# Side-chain substitutions in a minibinder for D-alanyl-D-alanine dipeptidase

The target was D-alanyl-D-alanine dipeptidase, an enzyme that cleaves a building block of the bacterial cell wall. The site was a largely helical surface, mixing nonpolar and charged side chains.

Target sequence: MRYAGDNNFTGARIDGYKRAKCLLTPPAVDALSRAGADLQAMGLTLRIFDCYRPQRAVDHFVRWAASGDQRTKADYFPNIEKSRLFAEGYIAERSGHSRGSTVDLTIEGLDMGGPFDFFDPLSNTADPRVGVPQHANRLLLKLVMEKHGFRAYALEWWHFTLAEEPYPETYFDKPVK

Starting 64-residue binder: MKRTGRLLDKLFSRLTKKQVDSFFAELKSALDNGEDYDKVFAKFFGDKASKEQKDKLVRFVKIN

Predicted structure:
């Protein structure tokens, strides 16, 4: 869980994470478990980067985006000015993750053509610059997640939200304990 | 890298991205309709898909 530690685009532990836990609404847990079982039957395993994100964590991202901190630019946004991250939609004031049914993930060991939280068009699921095997790997993830009721987000190959969210208009701020 | 991922990467490297997309769509359609899915593998890979590769891809696409 990336935001409970410093290995993330801010370089710091994010507000709202008391523990490194993946919290999801019960329907999202069930759907994710089914997707994981399908992959396990092929000898593949999901790797989860982020789940429920309290609103205070999103607020922390917004404060970071407005700051002068450039320490992580080379790793996370080498091709975009930090001042543009908010305007171009990489950092937002409200996140679907705060509704409890959104997950960021990969398939362990597969090359996806770029890392998690790489703020660049390369991370768009269909970006033409990735090679054919990486395109296929992104499609494998997309297909297994969509089969079990998640919707992909075209701008971020790792990001999936349950189509039928139990709390579609609520942005929670309960800390992850 | 998982062994399954390496086997599939090698197979898909033979296709264009459009062909990868079409392959998954056509394989799913054949499985949903009870059609001969070996024809799909032959169309996209000729005789290059091993039994192991076919079995893994059919299982992946077929599981609900």
């Amino acid at each position: 869980m990336r935001y409970a530690g410093d290995n993330n685009f801010t370089g710091a532990r994010i507000d709202g994470y008391k523990r490194a836990k993946c919290l999801l609404t019960p329907p999202a847990v069930d759907a994710l478990s089914r997707a994981g079982a399908d992959l396990q039957a092929m000898g593949l395993t999901l790797r989860i980067f982020d789940c429920y994100r309290p609103q205070r964590a999103v607020d922390h991202f917004v404060r970071w985006a407005a700051s002068g901190d450039q320490r992580t630019k080379a790793d996370y946004f080498p091709n975009i000015e930090k001042s543009r991250l908010f305007a171009e939609g990489y950092i937002a004031e409200r996140s679907g993750h705060s509704r409890g049914s959104t997950v960021d993930l990969t398939i362990e060991g597969l090359d996806m053509g770029g890392p998690f939280d790489f703020f660049d068009p390369l991370s768009n699921t269909a970006d033409p610059r990735v090679g054919v095997p990486q395109h296929a790997n992104r499609l494998l993830l997309k297909l297994v997640m969509e089969k079990h009721g998640f919707r992909a987000y075209a701008l971020e190959w790792w990001h999936f939200t349950l189509a039928e969210e139990p709390y579609p208009e609520t942005y929670f701020d309960k800390p992850v304990k | 890298m998982k062994r399954t991922g390496r086997l599939l990467d090698k197979l898909f490297s033979r296709l264009t991205k459009k062909q990868v997309d079409s392959f998954f769509a056509e394989l799913k359609s054949a499985l949903d309709n009870g059609e001969d899915y070996d024809k799909v593998f032959a169309k996209f890979f000729g005789d290059k898909a091993s039994k192991e590769q076919k079995d893994k891809l059919v299982r992946f696409v077929k599981i609900n």

All structures and effects on binding described here came from computational prediction, not laboratory measurement. Each round made substitutions in the best design so far. Residues belong to the binder unless identified as the target's.

## Round 1: Methionine in place of Lys56, tryptophan in place of Phe60

In helix 4, Lys56 grazed target Met42, while Phe60 lay among target Leu39, Met42, Leu140, Leu143 and Val144. With both substitutions, predicted affinity fell, and they were dropped. The binder could not be placed reliably, perhaps because tryptophan was too bulky.

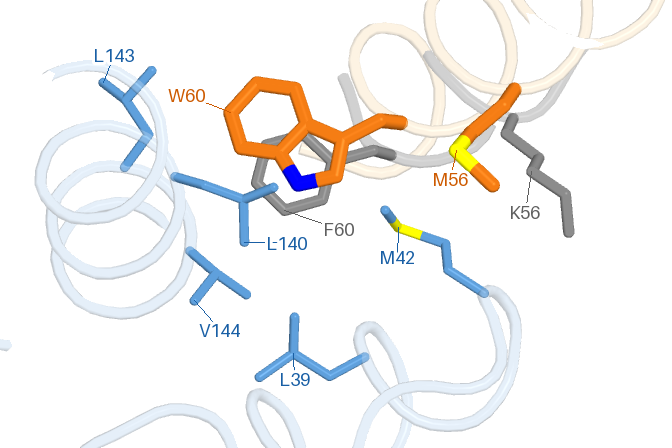
Methionine in place of Lys56 and tryptophan in place of Phe60 (old side chains gray, new orange), with target Leu39, Met42 and Leu140 in blue. The close-ups each come from a single predicted structure, whose polar contacts are dashed; the text goes by what most predictions agree on, which may be fewer bonds.

## Round 2: Isoleucine in place of Lys56

Lys56, at the edge of target Met42, now changed alone. What this did to predicted binding was strengthen it greatly, and Ile56 was kept. It also only brushed that methionine, but Arg59 gained a salt bridge to target Asp38 and a backbone hydrogen bond to target Lys147. Isoleucine may have seated helix 4 better.

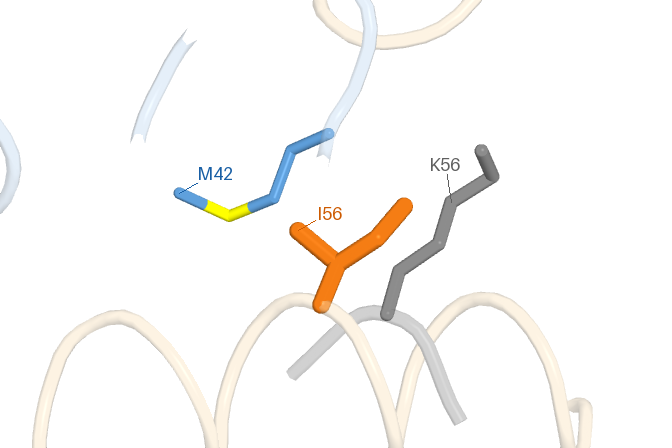
Isoleucine in place of Lys56, beside target Met42.

## Round 3: Tryptophan in place of Phe60

Phe60 occupied a hydrophobic patch of target Leu39, Met42, Leu44, Ile107, Leu140 and Val144. Tryptophan alone sharply weakened computed affinity and was rejected. No dependable complex emerged, suggesting that the larger ring did not fit.

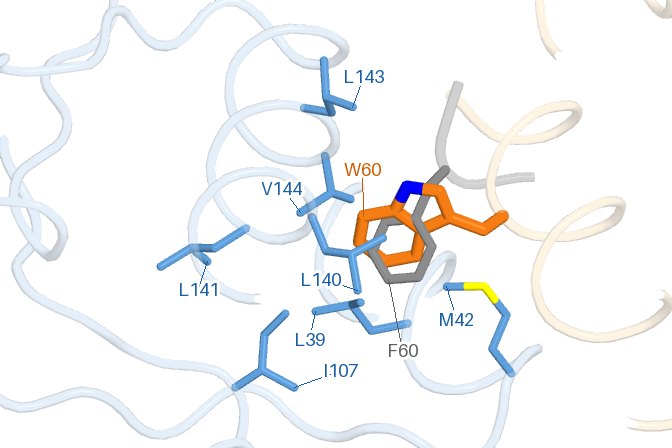
Tryptophan in place of Phe60, with target Leu39, Met42, Ile107 and Leu140.

## Round 4: Alanine in place of Lys17

Lys17, in helix 2, hydrogen-bonded to the target backbone at Pro128 and Val130 and lay along target Gly131, Val132 and His135. The alanine variant was expected to bind far more weakly than the best design so far, so lysine stayed. The variant's placement was uncertain; a methyl group was probably too short to reach this loop.

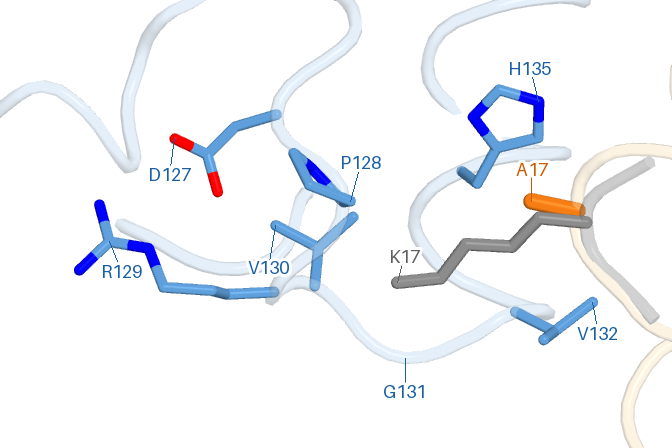
Alanine in place of Lys17, near target Pro128, Val130 and His135.

## Round 5: Phenylalanine in place of Thr4

Thr4, in helix 1, hydrogen-bonded to the backbone of target Met42 and touched target Leu44. Phenylalanine weakened modelled binding and was discarded. Its ring reached target Met42, Leu44 and Leu140, apparently without compensating for the lost hydrogen bond. Arg59 also lost its salt bridge.

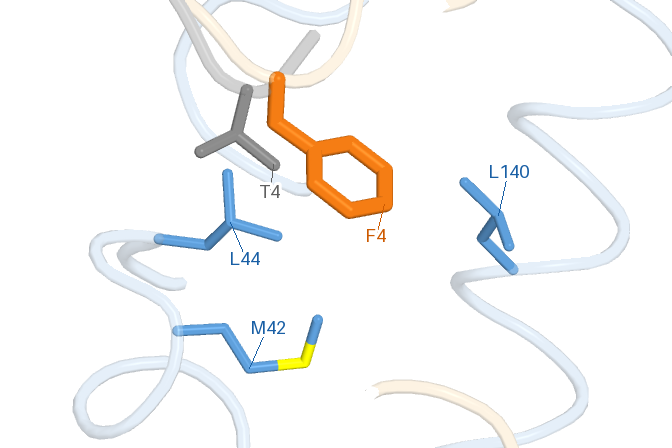
Phenylalanine in place of Thr4, with target Met42, Leu44 and Leu140.

## Round 6: Phenylalanine in place of Gly5

Neighboring Gly5 skimmed target Leu110. The predicted consequence of the substitution was much weaker binding, so glycine stayed. The ring met target Met42, Leu44 and Leu140, but Thr4 lost its contacts, as though crowded out.

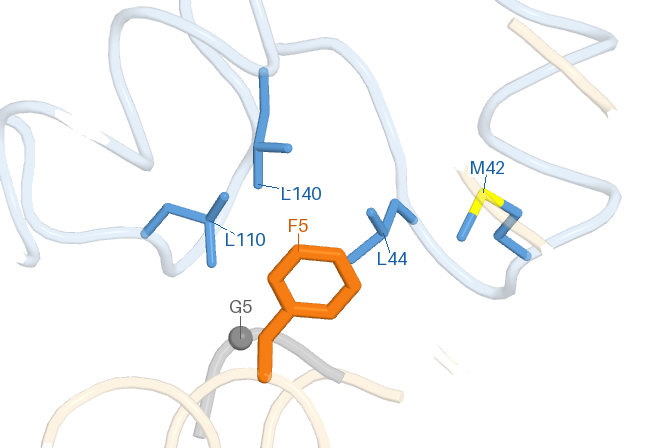
Phenylalanine in place of Gly5, with target Met42, Leu44, Leu110 and Leu140.

## Round 7: Aspartate in place of Phe24

Phe24, in helix 2, covered target Leu139, Leu140 and Leu143. With aspartate, computed affinity fell steeply, and the variant was dropped. It had no reliable bound arrangement, plausibly because burying a charge against leucines is costly.

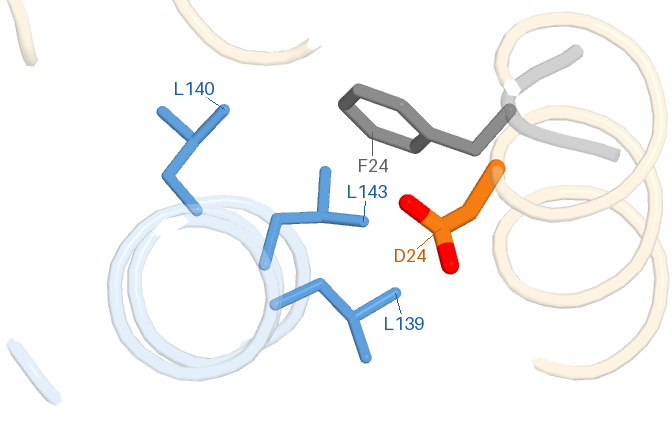
Aspartate in place of Phe24, with target Leu139, Leu140 and Leu143.

## Round 8: Leucine in place of Phe60

Phe60 still sat in its hydrophobic patch. What leucine did to predicted binding was strengthen it, and it was carried forward. Leu60 touched target Asp38, Leu39, Met42, Leu140 and Val144, while Phe24 newly reached target Ala136. The smaller side chain may have let the helices settle more comfortably.

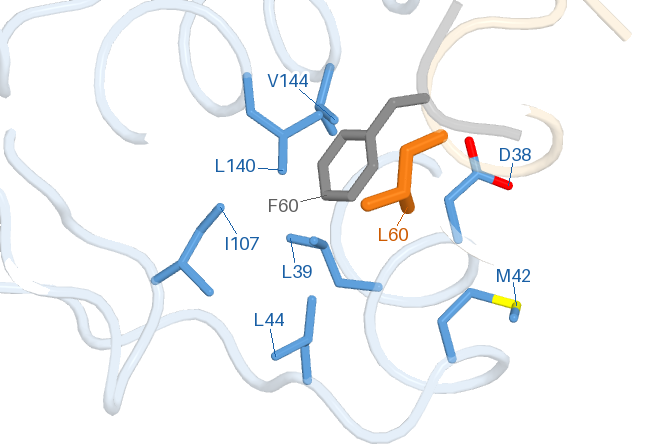
Leucine in place of Phe60, with target Asp38, Leu39, Met42 and Leu140.

## Round 9: Isoleucine in place of Leu15, proline in place of Leu60

Leu15, in a loop, brushed target Val132, and Leu60 filled the hydrophobic patch. The pair greatly weakened modelled affinity and was rejected. Ile15 kept the faint contact, whereas Pro60 held none consistently. Proline, which disrupts helices, was the likelier cause.

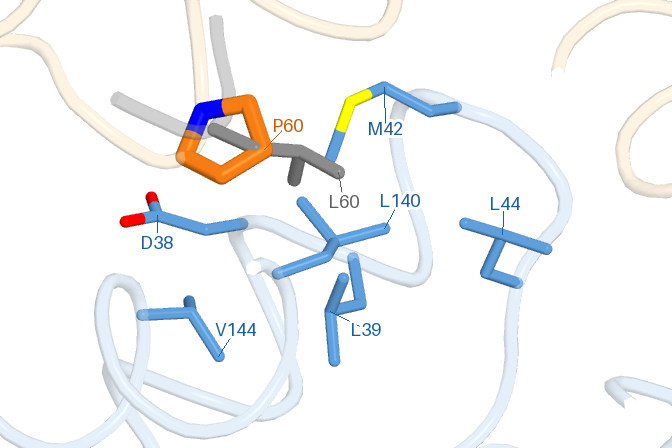
Proline in place of Leu60, with target Leu39, Met42 and Leu140.

## Round 10: Serine in place of Lys2, histidine in place of Arg59

Near the N-terminus, Lys2 grazed target Gly43, Glu108 and Gly109; Arg59 engaged target Asp38, Met42 and Lys147. This variant was expected to bind more tightly, and both substitutions were kept. Ser2 made only light contacts. His59 traded the salt bridge for packing and a hydrogen bond to the backbone of target Asp38. Close fit may have mattered more than charge, though neither substitution was tested alone.

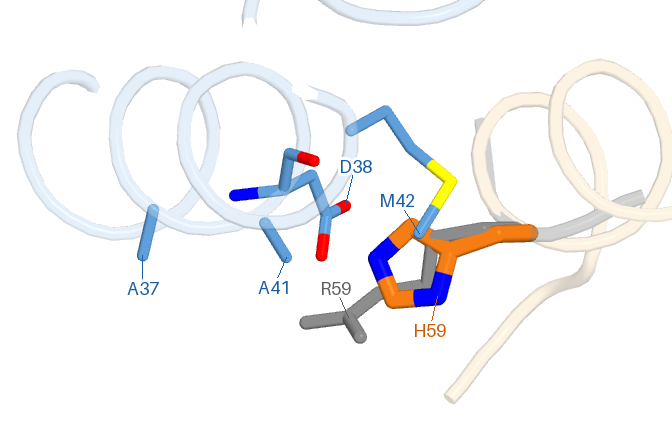
Histidine in place of Arg59, with target Asp38, Ala41 and Met42.

## Round 11: Serine in place of Thr4

Thr4 still bonded to target Met42 and touched target Leu44. Serine left predicted binding essentially unchanged, so threonine stayed. Both contacts survived, suggesting that the hydroxyl mattered more than the methyl group.

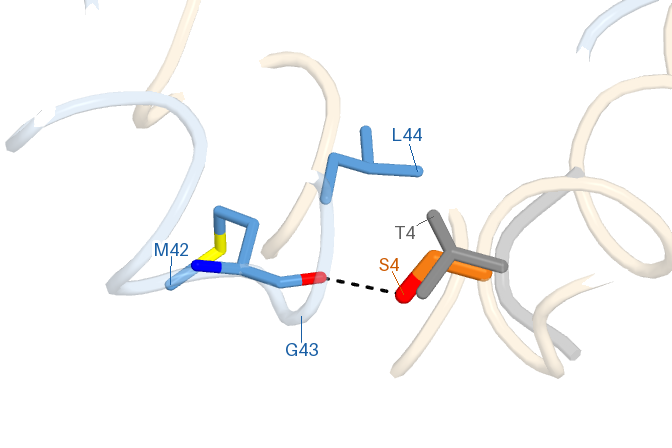
Serine in place of Thr4, with target Met42, Gly43 and Leu44.

## Round 12: Tyrosine in place of Arg14, valine in place of Lys39

Arg14 in helix 1 and Lys39 in helix 3 had no lasting contact with the target. The computed consequence was roughly preserved binding, and neither substitution was adopted. The new residues were equally disengaged, which probably explained the result.

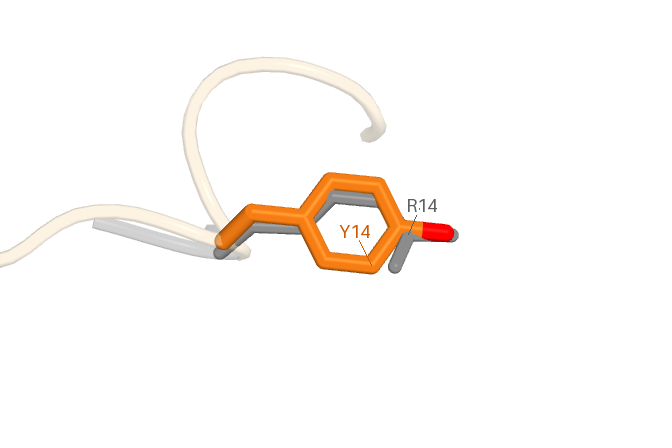
Tyrosine in place of Arg14, with no target residue near enough to show.

## Round 13: Tyrosine in place of Ser2, glutamate in place of Ile63

Ser2 skimmed target Leu44 and Glu108 through Leu110; Ile63, in the C-terminal tail, grazed target Lys147. With this pair, predicted affinity fell, and both were dropped. Tyr2 rested against target Gly109, and Glu63 formed no salt bridge with target Lys147. These contacts did not explain the loss.

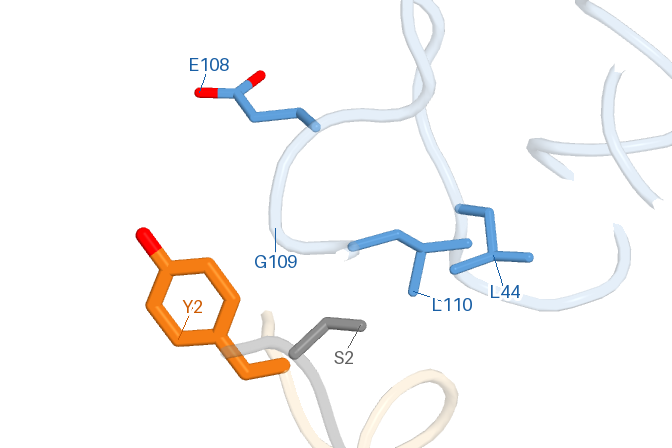
Tyrosine in place of Ser2, with target Leu44, Glu108, Gly109 and Leu110.

## Round 14: Serine in place of Gly5, phenylalanine in place of Leu60

Gly5 brushed target Leu44 and Leu110, and Leu60 sat in the hydrophobic patch. What the pair did to modelled binding was weaken it severely, so neither stayed. Ser5 hydrogen-bonded to the backbone of target Gly109, but Phe60 missed target Asp38 and Phe24 lost target Ala136. The ring may have undone the fit gained in round 8.

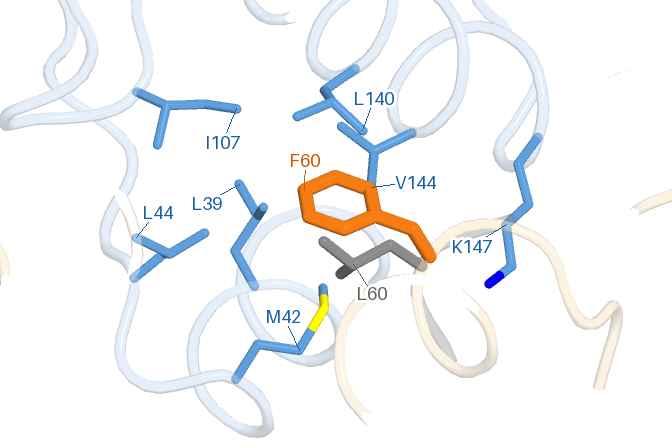
Phenylalanine in place of Leu60, with target Leu39, Met42, Leu44 and Leu140.

## Round 15: Aspartate in place of Val61

Val61, in helix 4, lightly touched target Leu143 and Lys147. Aspartate greatly weakened predicted affinity and was rejected. Its backbone hydrogen-bonded to target Lys147, but Leu60 lost target Asp38 and Leu39. A charge beside the hydrophobic patch probably disturbed the helix's packing.

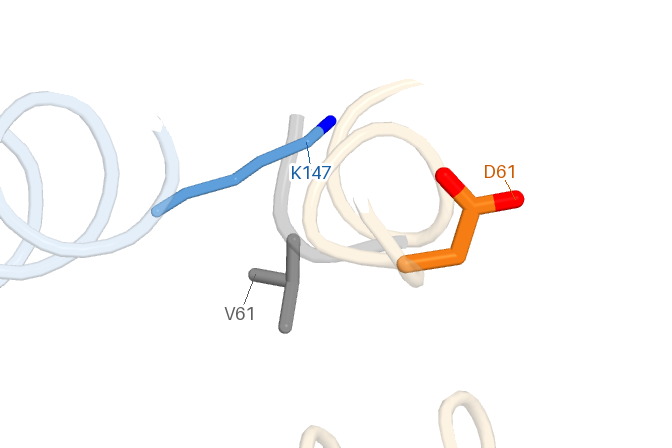
Aspartate in place of Val61 near target Lys147, with the old binder laid onto the new pose.

## Round 16: Leucine in place of both Lys17 and Val61

Lys17 still hydrogen-bonded to target Pro128 and Val130, and Val61 skirted target Leu143 and Lys147. The two leucines strengthened computed binding and were kept. Leu17 gave up those bonds and lay against target Pro128 and His135, while Leu61 settled against target Leu143. Either could have driven the gain, but comparison with round 4 suggested that position 17 needed bulk more than charge.

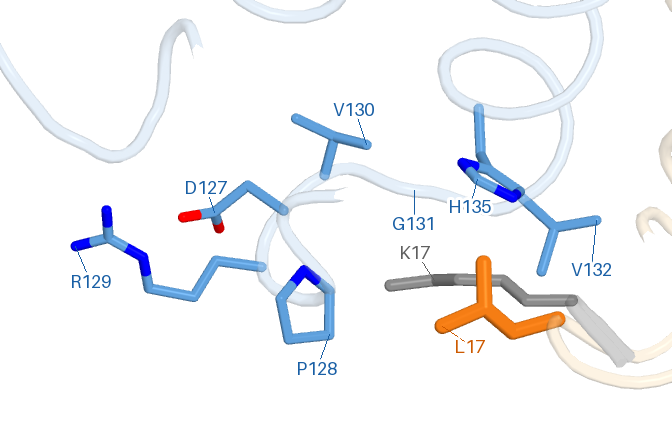
Leucine in place of Lys17, with target Pro128, Val130 and His135.

## Round 17: Lysine in place of Ser2, phenylalanine in place of Leu60

Ser2 grazed target Gly43 and Leu44; Leu60 nestled among target Asp38, Leu39, Met42 and Leu140. The predicted consequence was far weaker binding, and the pair was discarded. Both new residues reached target Leu44, but Phe12 lost target Pro133 and Phe24 lost target Leu140. The ring may again have compromised packing elsewhere.

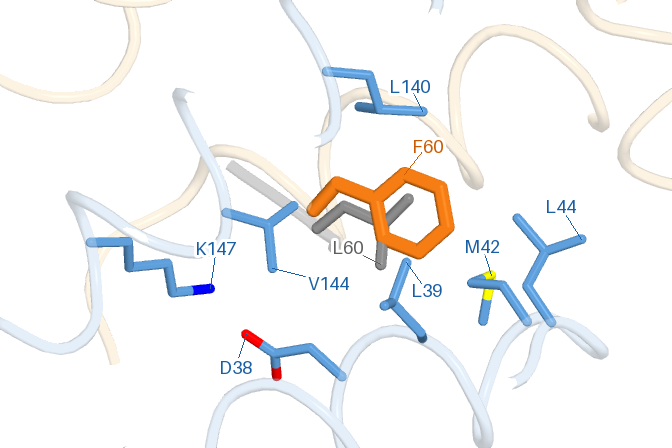
Phenylalanine in place of Leu60, with target Asp38, Met42, Leu44 and Leu140.

## Round 18: Alanine in place of Ser22, valine in place of Lys39

Neither Ser22, in helix 2, nor Lys39 consistently met the target. Modelled binding stayed about the same, and neither substitution was retained. The replacements also lay outside the interface, the likely reason.

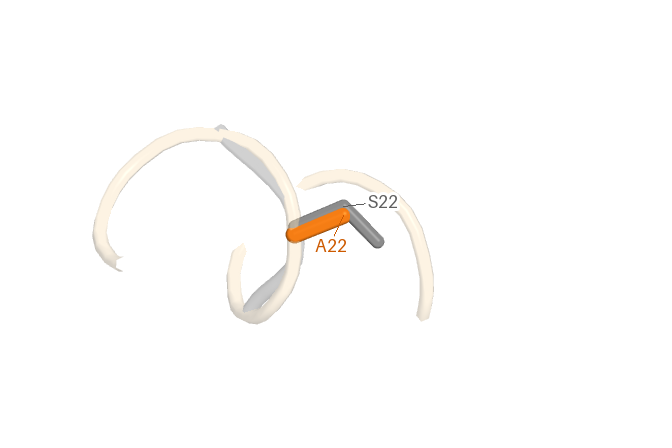
Alanine in place of Ser22, with no target residue near enough to show.

## The overall best design

The round 16 design, carrying Ser2, Leu17, Ile56, His59, Leu60 and Leu61, was predicted to bind far better than the start.

Final sequence: MSRTGRLLDKLFSRLTLKQVDSFFAELKSALDNGEDYDKVFAKFFGDKASKEQKDILVHLLKIN

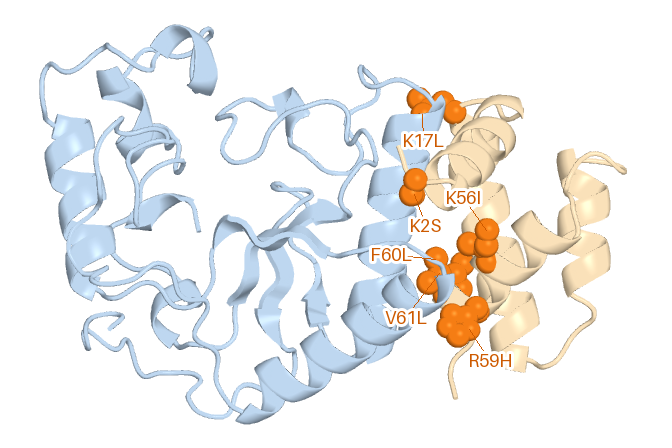
The final complex, with the target pale blue, the binder pale orange and side chains differing from the start as orange spheres.

## What this target wanted from a binder

The predictions favored a nonpolar interface carried by helices 2 and 4: phenylalanine at binder position 24 against the target's leucines, isoleucine at 56, and leucine rather than an aromatic ring at 60. Leucines at 17 and 61 were favored together, as were Ser2 and His59.

Around this core, they favored a small hydroxyl-bearing residue at position 4. In the final model, Phe12 and Val20 covered target Ala136, Asp21 hydrogen-bonded to target His135, and the binder's backbone at 59, 60 and 62 engaged target Lys147.

The predictions argued against aspartate at 24 or 61, alanine at 17, phenylalanine at 4 or 5, and tryptophan or, probably, proline at 60. The substitutions tried away from the interface, at 14, 22 and 39, made little predicted difference.